The target was dihydrodiol dehydrogenase.

Target sequence: MGEEEQEIRISNEFASIIVRKVRTRNGERLEIESPGLDLRIRLDALQMESIVWQKPEFFSELLANPLEARSGKR

Starting antibody Fv, with heavy (HC) and light (LC) chains each numbered sequentially: VH: EVQLVESGGGLVQPGGSLRLSCAASGFTFSDYEMNWVRQAPGKGLEWVSWISTRGKRIYYADSVKGRFTISRDNAKNSLSLQMNSLRDEDTAVYYCARDNEIDDYYVMDVWGQGTTVTVSS VL: DIQMTQSPSSVSASVGDRVTITCRASQGILNGLAWYQQKPGKAPKFLIYAASNLESGVPSRFSGSGSGTDFTLTISSLQPEDFATYYCLQLYDDPDTFGGGTKVEIK

This is the structural model for those sequences.
Amino acid sequence: MGEEEQEIRISNEFASIIVRKVRTRNGERLEIESPGLDLRIRLDALQMESIVWQKPEFFSELLANPLEARSGKR
Amino acid sequence: EVQLVESGGGLVQPGGSLRLSCAASGFTFSDYEMNWVRQAPGKGLEWVSWISTRGKRIYYADSVKGRFTISRDNAKNSLSLQMNSLRDEDTAVYYCARDNEIDDYYVMDVWGQGTTVTVSS
Amino acid sequence: DIQMTQSPSSVSASVGDRVTITCRASQGILNGLAWYQQKPGKAPKFLIYAASNLESGVPSRFSGSGSGTDFTLTISSLQPEDFATYYCLQLYDDPDTFGGGTKVEIK
């Protein structure tokens, strides 16, 4: 039986995202969706932990060139 | 049970138009990106088009750009392919296929039975 | 575009034989490759994702290996239901591209 988790919505004037816990074949993942971009990513626990390892400058660097972010269909 | 069913194939003259449909059932259609894949008689598989879950991101094979339009109606659980300016080389069985992510890897995991398009003078 | 060169184009084999099919990518695709089986008049059936992972319900006689540019599908002991055409598909970079197919026939 699949589990439907509560959604968390976070928005500002630049982005709106939906976050939910999902169960996949190999365990639990956090799904982060941008409906505006029609993109989503599902991160496992280790991938999520790797985000915690980062300093804030990492995210500033990602945002400095958003055109190089995931630009293909998948 | 997960199922995709294509329809709308037929015989059409070069330069003509045809609209294919794909009815989805047994899964939450709006959670999945979708593909069209075709197979010419006696030939291999060729990817044709892809559409994101909300329909905002769309990609086409170079061979069909400008002539084919993929769309989806999530309320009706349907995928469509509008084919215009058809050519002899578009003759093929057309499959719709569900895109899926398994363990961070993509696959086309569920396919319909296909619908046949024949473009002939 | 990434070209997928599949070989051989066909193979004649007997039940019980080991069959090996290869795909070569024109550039590195890590393990972004899937294998499909197609029987005449039917849609392709998904067998293997990420080069080596069997989908649920696929018999263990099927195995996939490789990374980078060179990939192999192996059927360790061919069964009557395995006579089909096999395709590789790279899903690493756009556009998705299939190999040309390998037809496995009764000898």

All structures and binding outcomes were computed predictions, not measurements.

## Round 1

Changing HC Arg54 to Ser and Gly55 to Arg, in CDR-H2, was predicted to impair binding severely. Arg54 had formed a salt bridge with target Glu33, and both positions had hydrogen-bonded through their backbones to target Asp38. The variant could not be placed reliably, but replacing glycine may have distorted this turn.

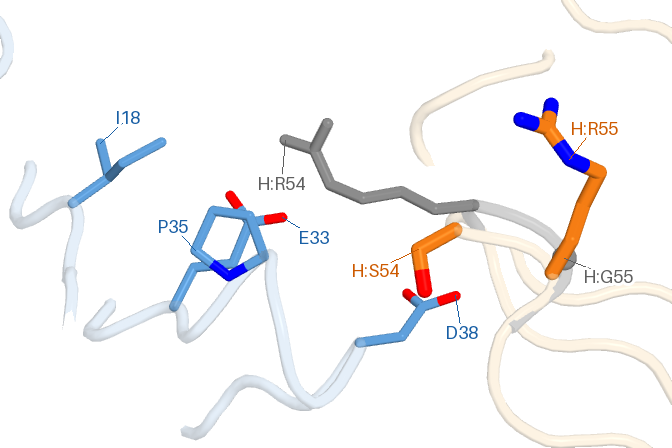
HC Arg54 to Ser and Gly55 to Arg, overlaid on the earlier pose near target Glu33, Pro35 and Asp38, with old side chains gray, new ones orange and target residues blue. Throughout, dashed lines are the polar contacts of just the one model drawn; only those that persist from model to model count as bonds in the text.

## Round 2

HC Trp50 to Tyr and Tyr59 to Leu, in CDR-H2, were together predicted to be harmful. Both original rings had rested against target Lys73. Smaller replacements may have supported that lysine less well, although their placement was uncertain.

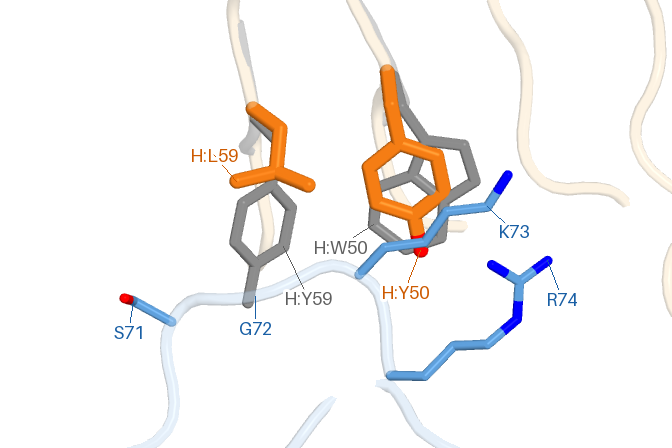
HC Trp50 to Tyr and Tyr59 to Leu, near target Ser71 through Arg74.

## Round 3

HC Asp31 to Ser (CDR-H1) and Thr53 to Leu (CDR-H2) were predicted to improve binding and became the baseline. Position 31 exchanged a salt bridge with target Arg20 for a backbone hydrogen bond to target Arg40. Leu53 bonded to target Asp38 through its backbone and lay against Arg40, whose hydrocarbon stem plausibly suited a nonpolar neighbor. HC Glu101 lost its salt bridge to that arginine.

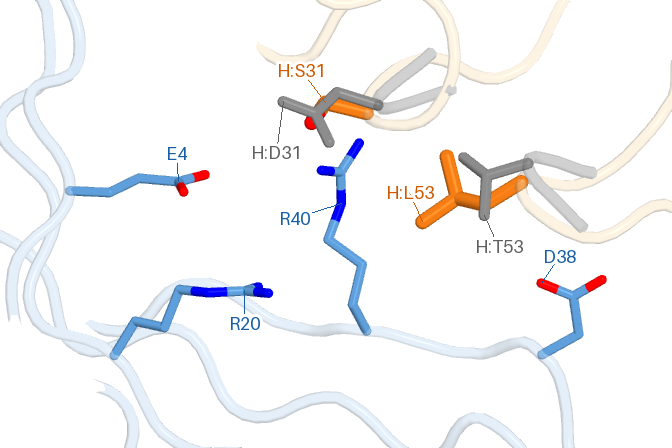
HC Asp31 to Ser and Thr53 to Leu, near target Arg20, Asp38 and Arg40.

## Round 4

HC Arg54 to Tyr (CDR-H2) and Tyr106 to Trp (CDR-H3) were predicted to be harmless, but were not kept. Tyr54 replaced the salt bridge to target Glu33 with a hydrogen bond and packing, while Trp106 preserved the aromatic contact with target Arg74.

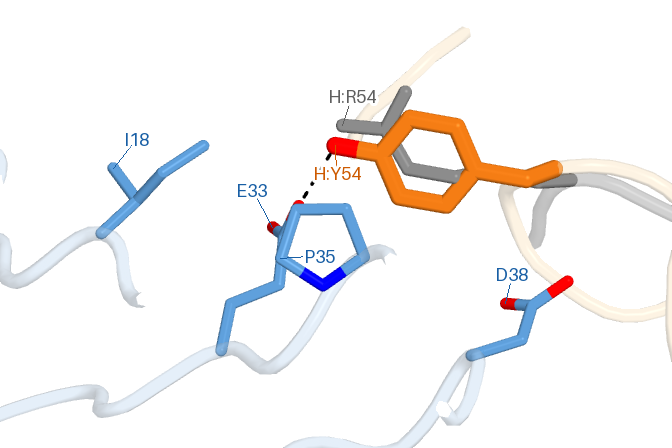
HC Arg54 to Tyr, near target Glu33, Pro35 and Asp38.

## Round 5

HC Ser31 to Asp, Glu33 to Lys and Leu53 to Ala were predicted to be very harmful. All three original residues had contacted target Arg40, with HC Glu33 in CDR-H1 forming a salt bridge. Lysine could have repelled that arginine, but no dependable structure emerged.

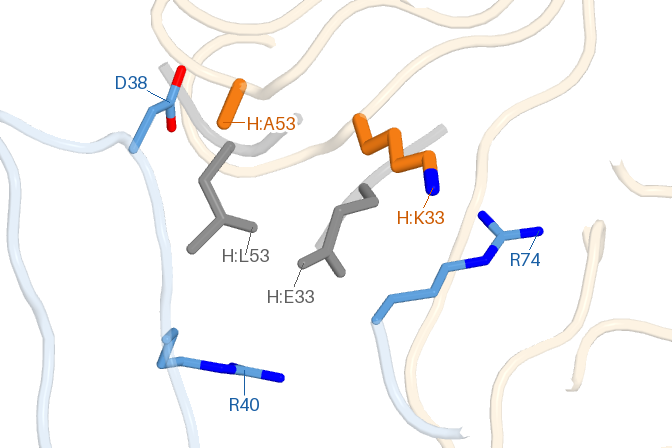
HC Glu33 to Lys and Leu53 to Ala, near target Asp38, Arg40 and Arg74.

## Round 6

Combining HC Glu33 to Arg, Arg57 to Gly and Asp103 to Asn with LC Asp96 to Ile was predicted to impair binding greatly. In the baseline, HC Arg57 had bonded to the backbone of target Asp38, Gly72 and Lys73, and the replaced acids had engaged target Asn26, Arg40, Lys73 and Arg74. The new arrangement was too uncertain to apportion the loss.

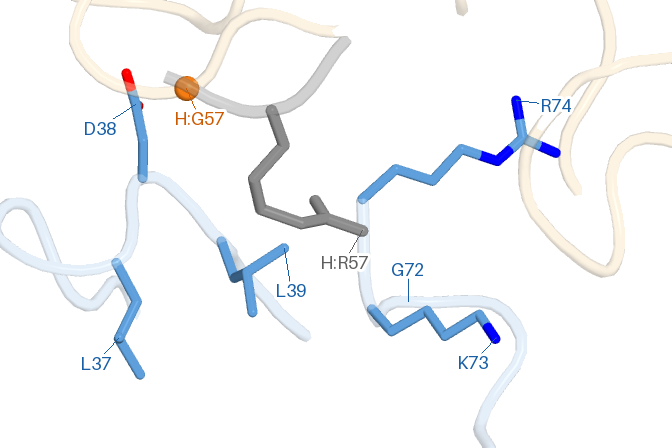
HC Arg57 to Gly, near target Asp38, Leu39, Gly72 and Lys73.

## Round 7

HC Ser52 to Val and Ile102 to Asp, with LC Asp96 to Trp, were predicted to be strongly harmful. Ser52 had hydrogen-bonded to target Asp38, and Ile102 had leaned on target Arg25. No reliable complex resulted. As in round 6, losing the CDR-L3 salt bridges from Asp96 to target Lys73 and Arg74 was one possible cause.

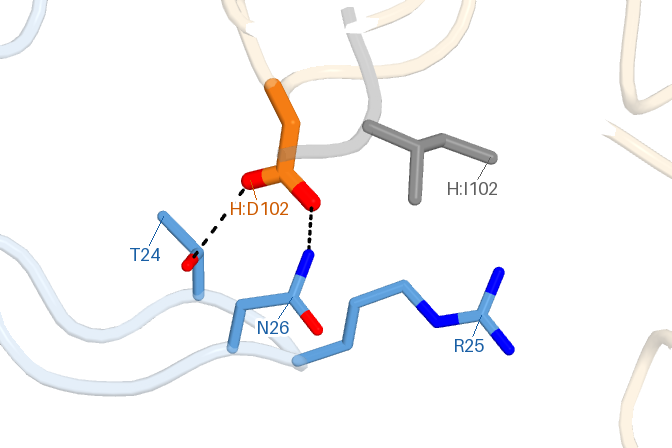
HC Ile102 to Asp, near target Thr24, Arg25 and Asn26.

## Round 8

HC Asn35 to Asp, Tyr59 to Ala and Asp99 to Gly, with LC Tyr49 to Arg, were predicted to impair binding. Asp35 gained a salt bridge to target Lys73, but Ala59 gave up the packing against target Gly72 and Lys73, and Gly99 could not pair with target Arg74. In the framework, Arg49 put a like charge beside target Arg25.

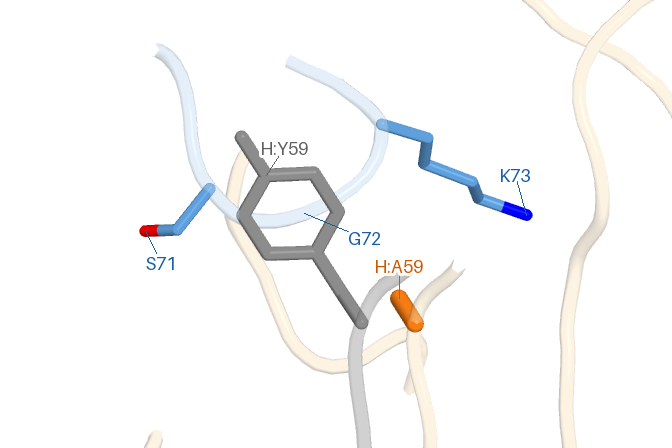
HC Tyr59 to Ala, near target Ser71, Gly72 and Lys73.

## Round 9

HC Ser31 to Asp and Leu53 to Ala were predicted to be harmful. Asp31 recovered its salt bridge to target Arg20, but both positions lost contact with target Arg40, suggesting that this was the more useful partner. Round 5 differed only by HC Lys33 and fared worse still, implicating that lysine.

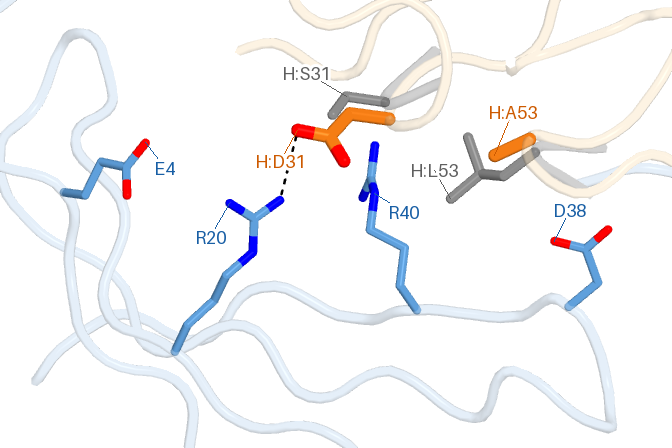
HC Ser31 to Asp and Leu53 to Ala, near target Arg20, Asp38 and Arg40.

## Round 10

HC Glu33 to Pro, Arg54 to Tyr and Tyr106 to Trp were predicted to be helpful, and all entered the baseline. The latter two had been neutral in round 4, which pointed to the proline. Pro33 itself made no lasting contact, but HC Glu101 took over the salt bridge to target Arg40 and added a backbone hydrogen bond to target Arg42. The benefit may therefore have come from better seating of CDR-H3.

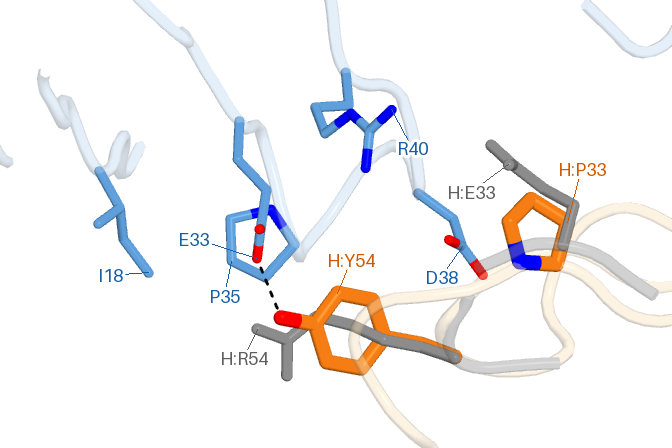
HC Glu33 to Pro and Arg54 to Tyr, near target Glu33, Pro35, Asp38 and Arg40.

## Round 11

With HC Met108 to Phe (CDR-H3) and LC Asn53 to Ser (CDR-L2), predicted binding was essentially unchanged, and the baseline stood. Either side chain at 108 only grazed target Arg74, and LC position 53 remained uninvolved.

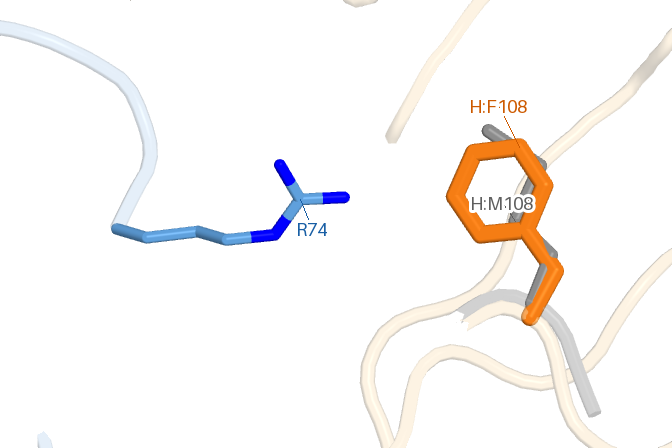
HC Met108 to Phe, near target Arg74.

## Round 12

HC Ser31 to Leu, Tyr59 to Pro and Asp99 to Gly, with LC Leu91 to His, were predicted to impair binding severely. The HC changes removed, respectively, a hydrogen bond to target Arg40, contacts with target Gly72 and Lys73, and the salt bridge to target Arg74. His91 merely brushed Lys73. As in round 8, Tyr59 and Asp99 were lost together, so their effects could not be separated.

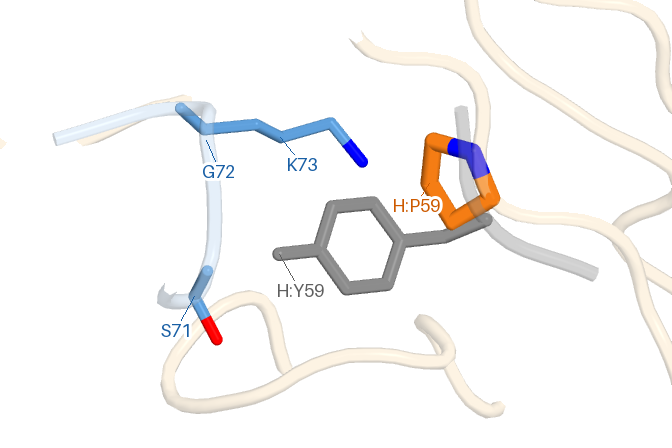
HC Tyr59 to Pro, near target Ser71, Gly72 and Lys73.

## Round 13

HC Ser52 to Gly and Met108 to Phe, with LC Gly32 to His and Asn53 to Ser, were predicted to be harmless and were not retained. Gly52 gave up the serine's hydrogen bond to target Asp38 at no evident cost. The other positions had little or no contact before or after.

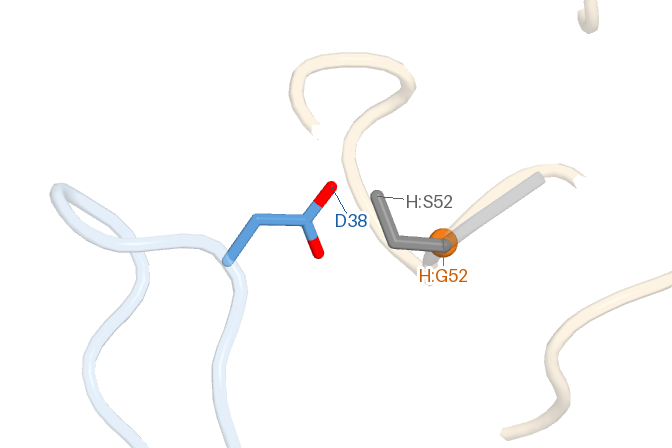
HC Ser52 to Gly, near target Asp38.

## Round 14

Changing only HC Ser52 to Gly and LC Gly32 to His was likewise predicted to be harmless, leaving the baseline in place. His32 in CDR-L1 did not engage the target. The serine's bond again seemed dispensable, perhaps because neighboring CDR-H2 backbone groups still held target Asp38.

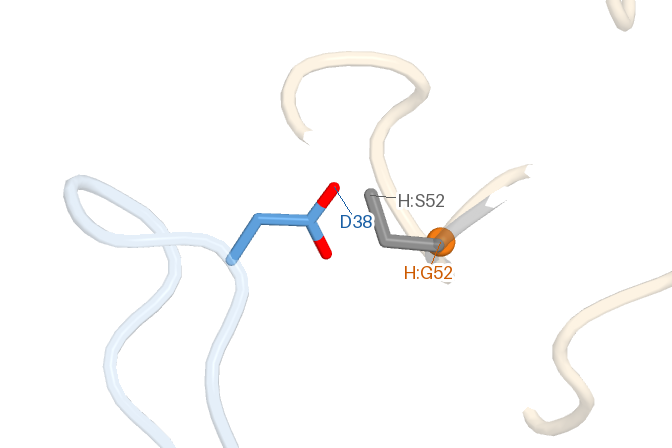
HC Ser52 to Gly, beside target Asp38.

## Round 15

HC Gly55 to Glu, Lys56 to Gln and Tyr59 to Phe, with LC Tyr49 to Lys, were predicted to be very harmful. Gly55 and Lys56 had cradled target Asp38, and Tyr59 had hydrogen-bonded to target Gly72. No trustworthy placement was obtained. As in round 1, a side chain at 55 may have strained the turn, and glutamate could also have repelled Asp38.

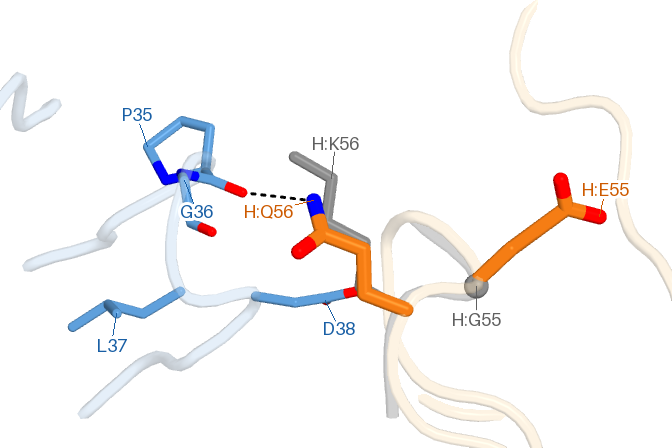
HC Gly55 to Glu and Lys56 to Gln, near target Pro35 through Asp38.

## Round 16

HC Ile58 to Lys and Asn100 to Ala, with LC Gly32 to His and Glu55 to Asp, were predicted to improve binding and were carried forward. Only Asp55, in CDR-L2, contacted the target steadily, preserving a salt bridge to its Arg25. Elsewhere, HC Trp50 gained packing against target Arg74, HC Glu101 against target Arg42, and HC Asp103 a backbone hydrogen bond to target Thr24. The gain may have been indirect and could not be assigned to one change.

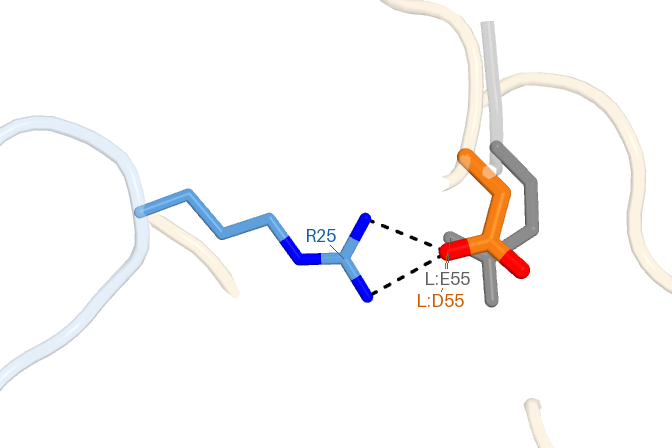
LC Glu55 to Asp, near target Arg25.

## Round 17

HC Glu101 to Asp (CDR-H3) and LC Ser56 to Trp (CDR-L2) were predicted to be harmful and were discarded. Asp101 lost the salt bridges to target Arg40 and Arg42, probably because it was one methylene shorter. LC position 56 only skimmed target Arg25 in either form.

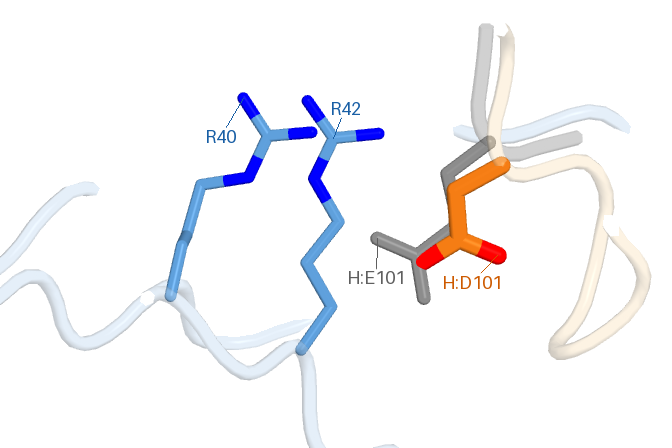
HC Glu101 to Asp, near target Arg40 and Arg42.

## Final design

The best design combined the changes of rounds 3, 10 and 16. It was predicted to bind far better than the start, with moderate confidence in the modelled interface.

Final sequence: VH: EVQLVESGGGLVQPGGSLRLSCAASGFTFSSYPMNWVRQAPGKGLEWVSWISLYGKRKYYADSVKGRFTISRDNAKNSLSLQMNSLRDEDTAVYYCARDAEIDDYWVMDVWGQGTTVTVSS VL: DIQMTQSPSSVSASVGDRVTITCRASQGILNHLAWYQQKPGKAPKFLIYAASNLDSGVPSRFSGSGSGTDFTLTISSLQPEDFATYYCLQLYDDPDTFGGGTKVEIK

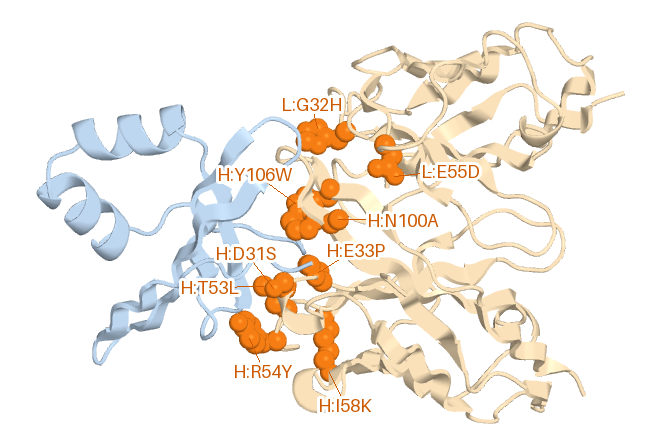
The final complex, with the target pale blue, the binder pale orange and side chains that differ from the start as orange spheres.

## What the predictions favored

The predictions favored acidic side chains facing a largely basic site. HC Glu101 paired with target Arg40 and Arg42, HC Asp99 with Arg74, HC Asp104 with Arg29, LC Asp55 with Arg25, and LC Asp96 with Lys73 and Arg74. Placement appeared to matter as well as charge: HC 101 seemed to need glutamate's reach, whereas proline was preferred to glutamate at HC 33.

Around target Asp38, they favored a CDR-H2 turn offering backbone hydrogen bonds, with HC Gly55, Lys56 and Arg57 retained and Tyr or Arg at HC 54. HC Ser31 and nonpolar Leu53 together suited target Arg40, and aromatic rings at HC 50, 59 and 106 supported target Gly72 through Arg74.

They disfavored a positive charge at HC 33 and, on evidence from combined changes only, a bulky residue at HC 55, a basic residue at LC 49, and loss of HC Tyr59, HC Asp99 or LC Asp96.